The starting design was an antibody Fv that lay across helices and loops of a bacterial target, a transcription regulator containing an AsnC/Lrp ligand-binding domain.

Target sequence: MPISAYVFIECTAGTARDVAKEASQIKGVKRANSTTGPYDVIVLVEAPDINILGDFIVTKIQGLSGVLRTQTNVIVD

Starting Fv: VH: QVQLVQSGAEVKKPGASVKVSCKAFGYTFTKYFMHWVRQAPGQGLEWVGWIFPGDGDTRYAQKFQGRVTMTRDTSISTAYMELSRLRSDDTAVYYCARPGPNPKDQNFAYWGQGTMVTVSS VL: DIQMTQSPSSVSASVGDRVTIACQASQSVYGFVNWYQQRPGKAPQLLIYKASTLQSGVPSRFSGSGSGTDFTLTINSLQPEDFATYYCQQYPKSPWTFGGGTKLEIK

A model of the two together, with the target as the first chain:
Amino acid sequence: MPISAYVFIECTAGTARDVAKEASQIKGVKRANSTTGPYDVIVLVEAPDINILGDFIVTKIQGLSGVLRTQTNVIVD
Amino acid sequence: QVQLVQSGAEVKKPGASVKVSCKAFGYTFTKYFMHWVRQAPGQGLEWVGWIFPGDGDTRYAQKFQGRVTMTRDTSISTAYMELSRLRSDDTAVYYCARPGPNPKDQNFAYWGQGTMVTVSS
Amino acid sequence: DIQMTQSPSSVSASVGDRVTIACQASQSVYGFVNWYQQRPGKAPQLLIYKASTLQSGVPSRFSGSGSGTDFTLTINSLQPEDFATYYCQQYPKSPWTFGGGTKLEIK
């Protein structure tokens, strides 16, 4: 069964729109939007398993310019 | 110790294709981006694109869209860059490069030795 | 594309001199600039990342500064091994682009 997750991203000032755009182009990302609130970008991801989610998708998100911190919350329903 | 070892020099005619390899040592090949950067003789550096070897995801600079293909073989920890429809202005040294250990630091911390590709009639 | 303009294109200096190389981005790159050293016939080597952080193993005579559009690389007390070409590079916006290079030559 594939796993879905939200990845919440804190960005350096002025980079959120660019981060959201770059994140949306990553394989496994379904949506990426800049947002108001405590996080600057929220990304919806889908992966075949937890290891692919962490090792590939989250790693690629963390490698985007402007990304300070990420928090991954796996969707359990 | 991270090491990137590239294939040898190539001489090609215009219109041909070239495929350069980059074999990785000393780290988990599937967990880091691999970038390709070229340098024409006497010129500066130009980013070509990246591949993420774990899942094969790629991004190419717009200039190379349609002419470049990046692939990998994870069983031998090797990345490939193929450039088609070669022109004389594709003559350059082609480097593979890997970022440093922190994914947020998008730098080119480790470089292959370079592969000279010469396109001439 | 973000253009990175380096100056000077070349500089002659003596061992022991202090040299400053400038790099200017066509739009803000925040603090996301890297610096590389390239000796003739060799691949580039990372010196500084995130504008001011020294890569492991790089001598402390190298330093970087700047933010926004204006960045500098400074080499204090030049050594013979420092005669090379230096490149800046930005990375917040694809395609990642490099400055045109600064060739540092022995006087």
């Amino acid at each position: 069964m594939p796993i879905s997750a939200y990845v919440f991203i804190e960005c350096t000032a002025g980079t959120a729109r660019d981060v959201a755009k770059e994140a949306s182009q990553i394989k496994g990302v379904k949506r990426a939007n800049s947002t108001t609130g405590p996080y600057d970008v929220i990304v919806l991801v889908e992966a075949p398993d937890i290891n692919i989610l962490g090792d590939f998708i989250v790693t690629k998100i963390q490698g985007l310019s402007g990304v300070l911190r990420t928090q991954t919350n796996v969707i359990v329903d | 110790q991270v090491q990137l070892v590239q294939s040898g020099a190539e001489v090609k005619k215009p219109g041909a294709s070239v495929k350069v390899s980059c074999k990785a040592f000393g780290y988990t090949f599937t967990k880091y981006f691999m970038h390709w950067v070229r340098q024409a003789p006497g010129q500066g550096l130009e980013w070509v694109g990246w591949i993420f070897p774990g899942d094969g995801d790629t991004r190419y600079a717009q200039k190379f869209q349609g002419r470049v293909t990046m692939t990998r073989d994870t069983s031998i920890s090797t990345a490939y860059m193929e450039l088609s429809r070669l022109r004389s202005d594709d003559t350059a040294v082609y480097y593979c490069a890997r970022p440093g250990p922190n994914p947020k630091d998008q730098n080119f911390a480790y470089w292959g030795q370079g592969t000279m590709v010469t396109v001439s009639s | 594309d973000i253009q990175m303009t380096q100056s000077p294109s070349s500089v002659s200096a003596s061992v022991g001199d202090r040299v400053t190389i400038a790099c200017q981005a066509s739009q803000s790159v925040y603090g996301f600039v890297n610096w590389y050293q390239q000796r003739p016939g060799k691949a580039p080597q990372l010196l500084i990342y995130k504008a001011s952080t020294l890569q492991s193993g790089v001598p402390s005579r190298f330093s970087g500064s700047g933010s926004g559009t204006d960045f500098t690389l400074t080499i204090n007390s030049l050594q013979p091994e420092d005669f090379a070409t230096y490149y800046c590079q930005q990375y917040p916006k694809s395609p990642w682009t490099f400055g045109g290079g600064t060739k540092l030559e022995i006087k």

All structures, and all judgements of whether a swap strengthened, weakened or preserved binding, were computed rather than measured. Binder residues are marked HC (heavy chain) or LC (light chain) and numbered sequentially along each chain; unmarked residues belong to the target.

HC F52 rested against F56, T59 and K60, while HC D55 and HC D57 both formed salt bridges with K60. CDR-H3 reached Q62, G63, V67 and L68, and the light chain met the loops around G14 and S65. Each variant was made from the best design so far, termed the parent.

## HC F33→Q + HC G54→M

With HC F33→Q + HC G54→M, predicted binding deteriorated sharply. In the parent, HC F33 lay against K60 and HC G54 grazed F56. The variant could not be placed reliably, and the cost of losing the ring could not be separated from that of enlarging the glycine.

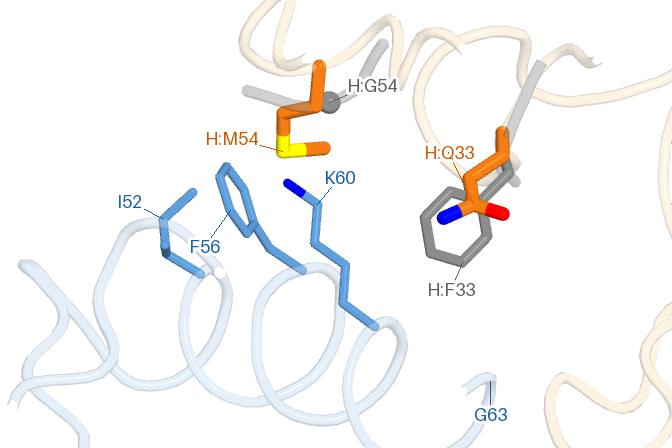
HC F33→Q + HC G54→M near I52, F56, K60 and G63, with old side chains gray, new ones orange and target residues blue. Dashes in these pictures mark polar contacts in a single prediction; the text counts only contacts that most of the models share.

## LC P92→K

Checked in silico, LC P92→K looked like an upgrade and was carried forward. The CDR-L3 proline had only brushed S65, whereas the lysine formed a salt bridge with D18. This charge pair probably outweighed the loss of a hydrogen bond from HC R59 to the Q25 backbone.

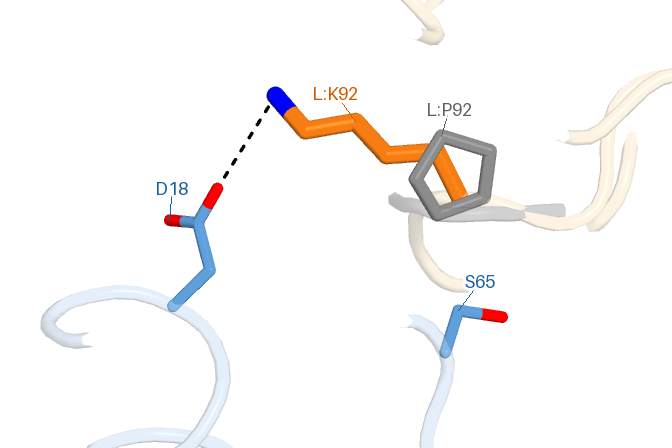
LC P92→K beside D18 and S65.

## HC F52→Q

Next to the parent, the HC F52→Q variant was predicted to bind far worse. Glutamine still touched F56 and K60 but no longer T59, and HC K31 lost its salt bridge with the target's D55. A flexible polar side chain seemed a poor substitute for a flat, nonpolar ring against this helix.

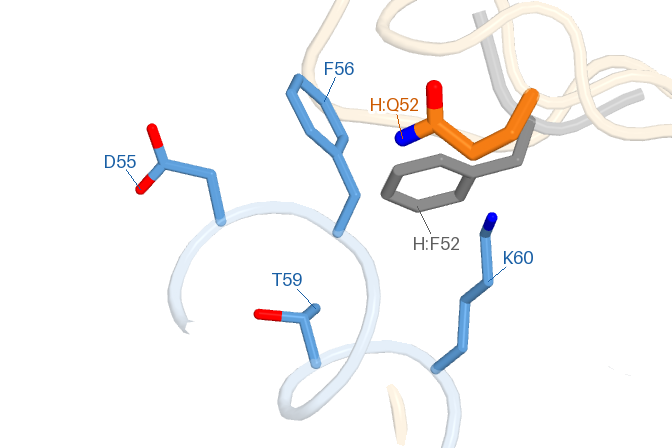
HC F52→Q against the target's D55, F56, T59 and K60.

## LC W96→Y

For LC W96→Y, the computed result was improved binding, and the swap was kept. Neither aromatic residue at this CDR-L3 position touched the target consistently. LC K92 gained packing against D18, so the smaller ring may have let the loop settle differently, although no direct contact explained the gain.

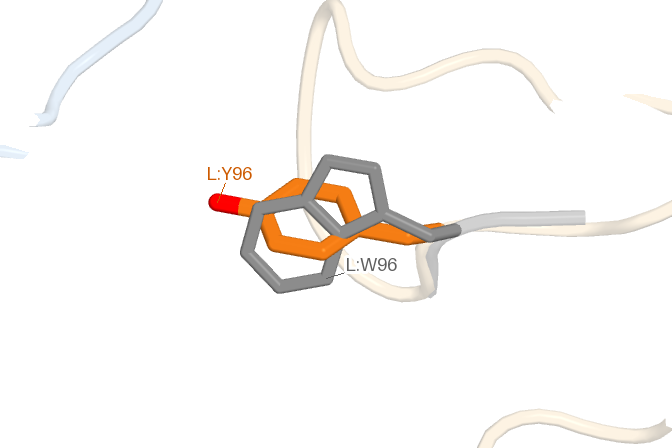
LC W96→Y, with no target residue near enough to draw.

## HC P103→L + LC K92→N

In the model, HC P103→L + LC K92→N looked like a downgrade. The CDR-H3 leucine met T59 where proline had met Q62, and HC K104 lost its hold on L68. The asparagine gave up the D18 salt bridge and hydrogen-bonded to T12 and the G66 backbone. LC K93 took over the pairing with D18, apparently without making up the difference. Either swap could have been responsible.

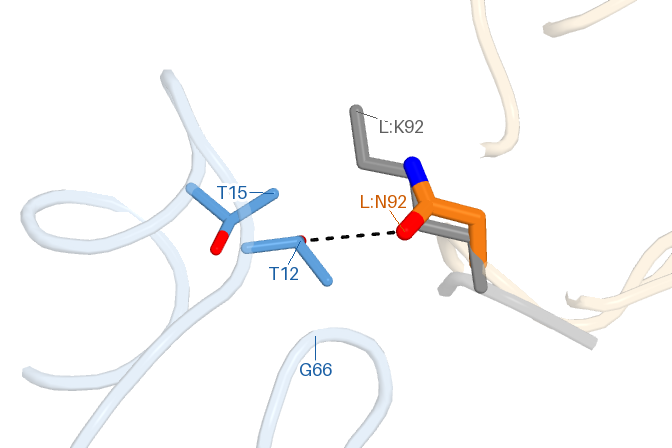
LC K92→N near T12, T15 and G66, with the old binder overlaid on the new pose.

## LC K93→R

The LC K93→R variant was expected to bind about as well as the parent and was not adopted. Arginine preserved the lysine's packing against E22 and added a salt bridge with D18, but also approached the positive K21. Attraction and repulsion may have cancelled.

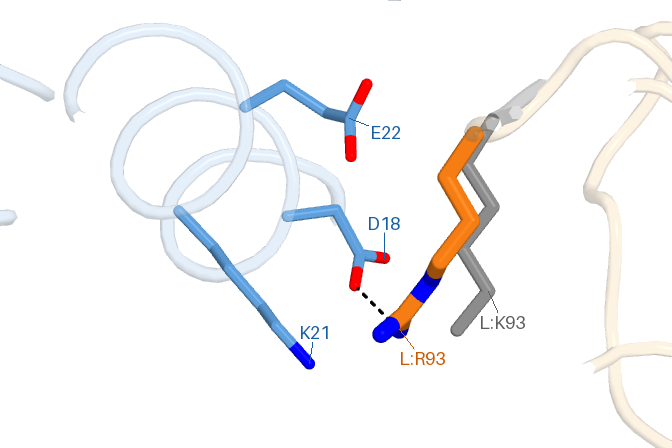
LC K93→R among D18, K21 and E22.

## HC F52→W + HC D57→M

After HC F52→W + HC D57→M, predicted binding fell steeply. One swap enlarged the ring that had fitted against F56, T59 and K60; the other removed a carboxylate that had paired with K60 and hydrogen-bonded to the K27 backbone. No dependable pose emerged, and either change was a plausible cause.

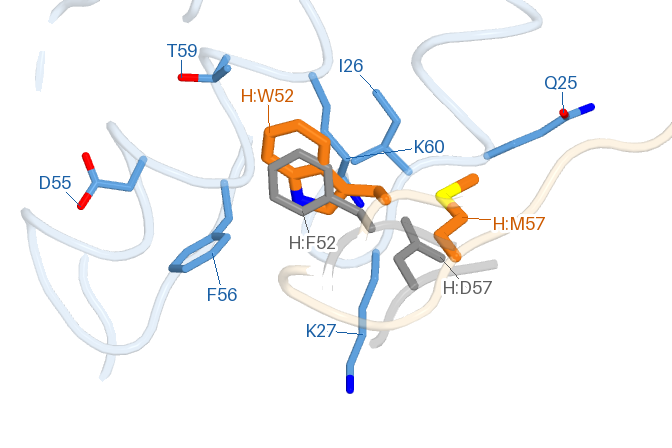
HC F52→W + HC D57→M near K27, F56, T59 and K60.

## HC T30→V

Computationally, HC T30→V looked neutral, and the parent was retained. The CDR-H1 threonine had skimmed F56, and valine sat more fully against it. This extra nonpolar contact was apparently too small to matter.

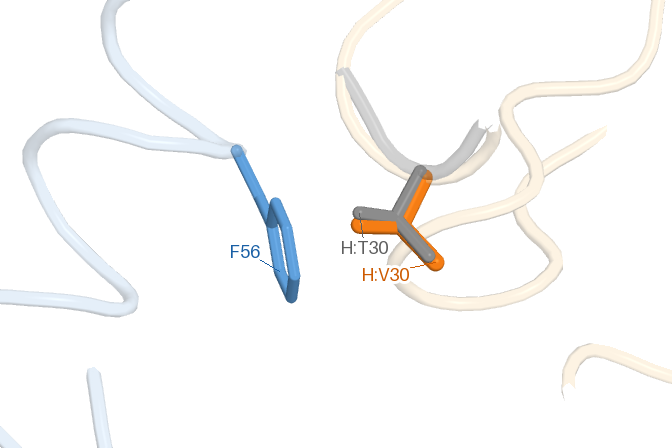
HC T30→V beside F56.

## HC G54→L + HC D57→Q

Relative to the parent, the HC G54→L + HC D57→Q variant was predicted to bind much more weakly. Its placement was uncertain, so new contacts could not be read. Leucine may have crowded F56 or strained the CDR-H2 turn, while neutral glutamine could not reproduce the salt bridge to K60.

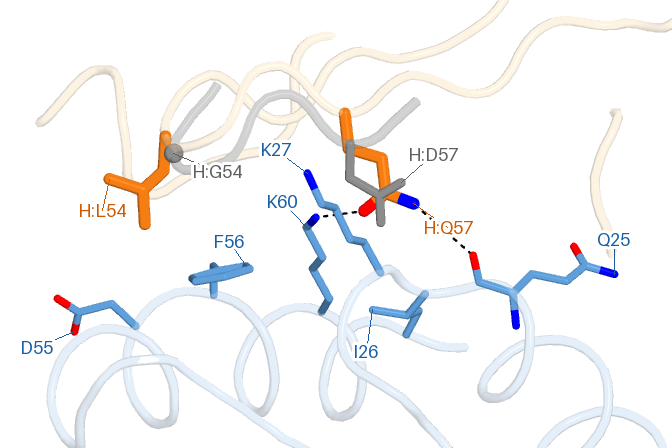
HC G54→L + HC D57→Q near Q25, K27, F56 and K60.

## HC D105→L + LC Y30→L

With HC D105→L + LC Y30→L, modelled binding improved, and both swaps entered the parent. HC position 105, in CDR-H3, made no lasting target contact before or after. In CDR-L1, tyrosine had leaned on G14 and T15 and hydrogen-bonded to the G14 backbone, whereas leucine scarcely reached that loop.

Elsewhere, some packing against Q62, L68 and D18 was lost, but LC K93 gained a salt bridge with D18 and the LC S94 backbone a hydrogen bond to E22. Better seating of CDR-L3 on these acids may explain the gain, though neither swap could be credited alone.

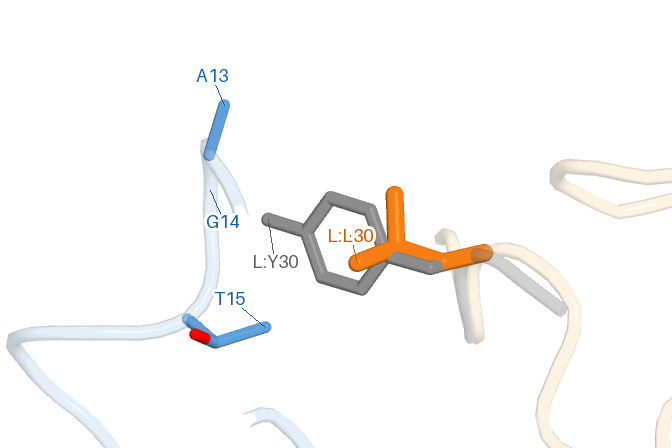
LC Y30→L beside A13, G14 and T15.

## HC R59→K

Assessed in silico, HC R59→K made little difference and was set aside. The CDR-H2 arginine had formed a salt bridge with E22 and both packed against and hydrogen-bonded to Q25. Lysine kept only the hydrogen bond, suggesting that the other contacts added little.

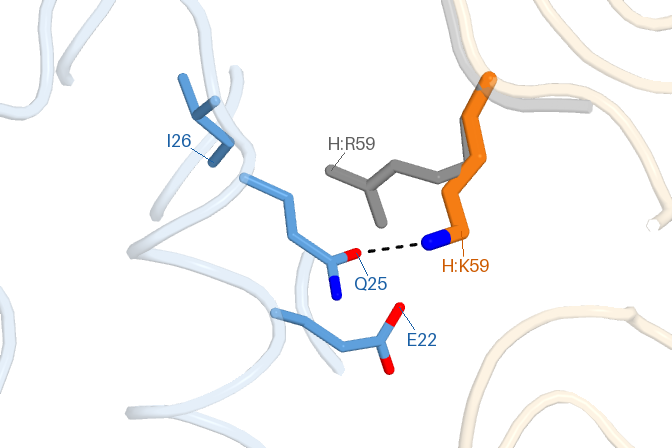
HC R59→K near E22, Q25 and I26.

## HC F52→Y

The HC F52→Y variant was expected to bind far less well than the parent. Tyrosine retained the packing against F56, T59 and K60 and added a hydrogen bond to the backbone of the target's D55, so the contacts did not explain the drop. As with glutamine, burying a polar group here may have been costly.

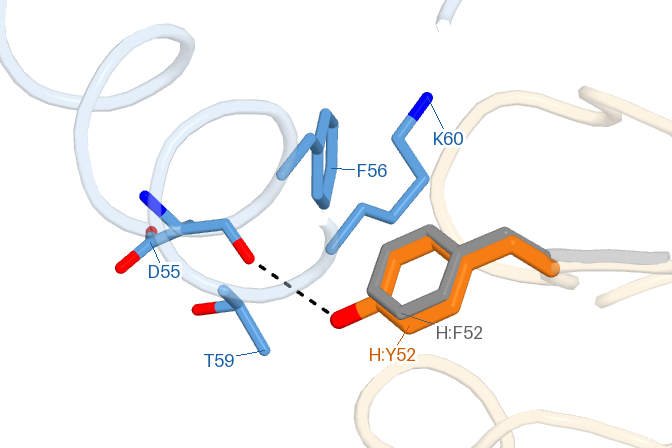
HC F52→Y against the target's D55, F56, T59 and K60.

## HC D55→V + HC D57→W

For HC D55→V + HC D57→W, the prediction was a large loss of binding. Both aspartates had paired with K60 and hydrogen-bonded to K27, and the variant had no credible pose. Nonpolar replacements presumably left K60 without a countercharge, although the bulk of tryptophan could also have interfered.

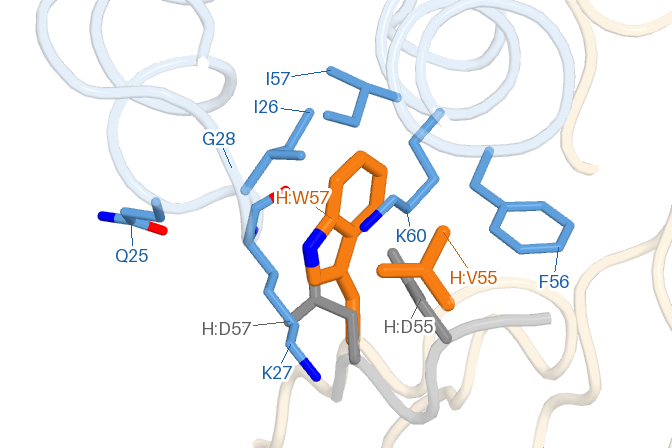
HC D55→V + HC D57→W near K27, F56 and K60, with the variant overlaid on the earlier design's pose.

## HC N102→D

By computation, HC N102→D looked like an even trade and was not kept. Neither side chain engaged the target steadily, so the new CDR-H3 charge probably had no partner there.

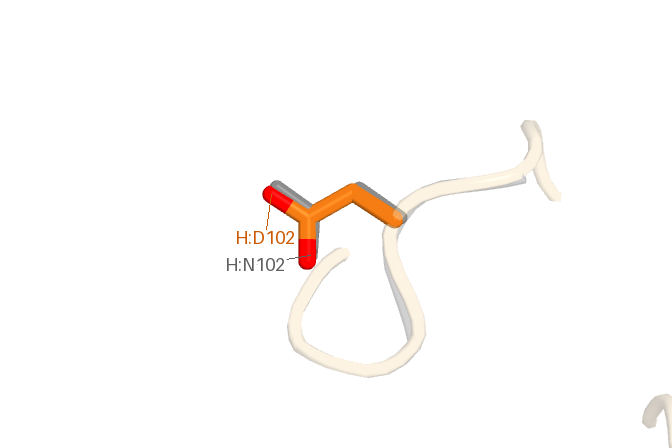
HC N102→D, with no target residue within drawing range.

## LC L30→H

Compared with the parent, the LC L30→H variant was predicted to bind about equally well, so leucine stayed. Histidine restored packing against G14 and T15, which leucine only grazed, suggesting that contact with this loop contributed little.

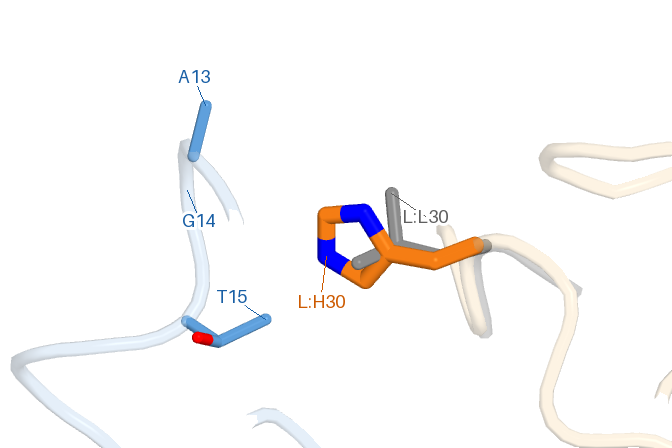
LC L30→H beside A13, G14 and T15.

## The resulting design

The best design combined LC P92→K + LC W96→Y + HC D105→L + LC Y30→L and was predicted to bind far better than the starting Fv.

Final Fv: VH: QVQLVQSGAEVKKPGASVKVSCKAFGYTFTKYFMHWVRQAPGQGLEWVGWIFPGDGDTRYAQKFQGRVTMTRDTSISTAYMELSRLRSDDTAVYYCARPGPNPKLQNFAYWGQGTMVTVSS VL: DIQMTQSPSSVSASVGDRVTIACQASQSVLGFVNWYQQRPGKAPQLLIYKASTLQSGVPSRFSGSGSGTDFTLTINSLQPEDFATYYCQQYKKSPYTFGGGTKLEIK

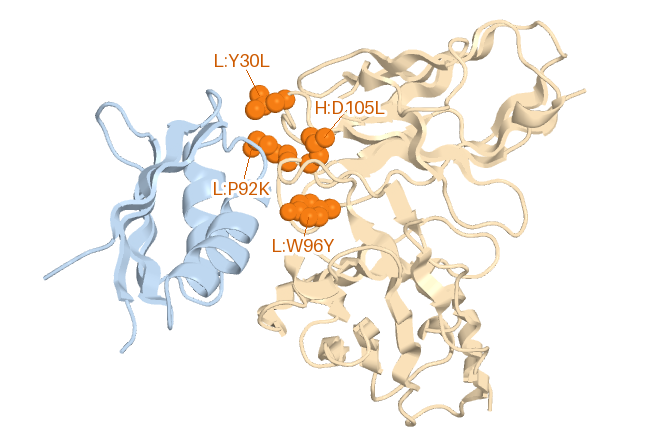
The final complex, with the target pale blue, the binder pale orange and side chains that differ from the start as orange spheres.

On the heavy chain, the predictions favored phenylalanine at HC 52 against F56, T59 and K60, with HC F33 alongside and aspartates at HC 55 and HC 57 engaging K60 and K27. The case for HC F52 was the most direct, since glutamine and tyrosine each fared badly alone. HC F33, HC G54 and the aspartates were changed only in double swaps, all strongly unfavorable. HC K104 and HC Q106 added hydrogen bonds to the target backbone but were never varied.

On the light chain, the predictions favored lysines at LC 92 and LC 93 facing D18, with arginine tolerated at the latter, LC S94 hydrogen-bonding to E22, and tyrosine over tryptophan at LC 96. HC 30, HC 59, HC 102 and LC 30 accepted the alternatives tried. The changes to avoid were polar groups at HC 52 and combinations that added bulk to CDR-H2 or stripped the acids from around K60.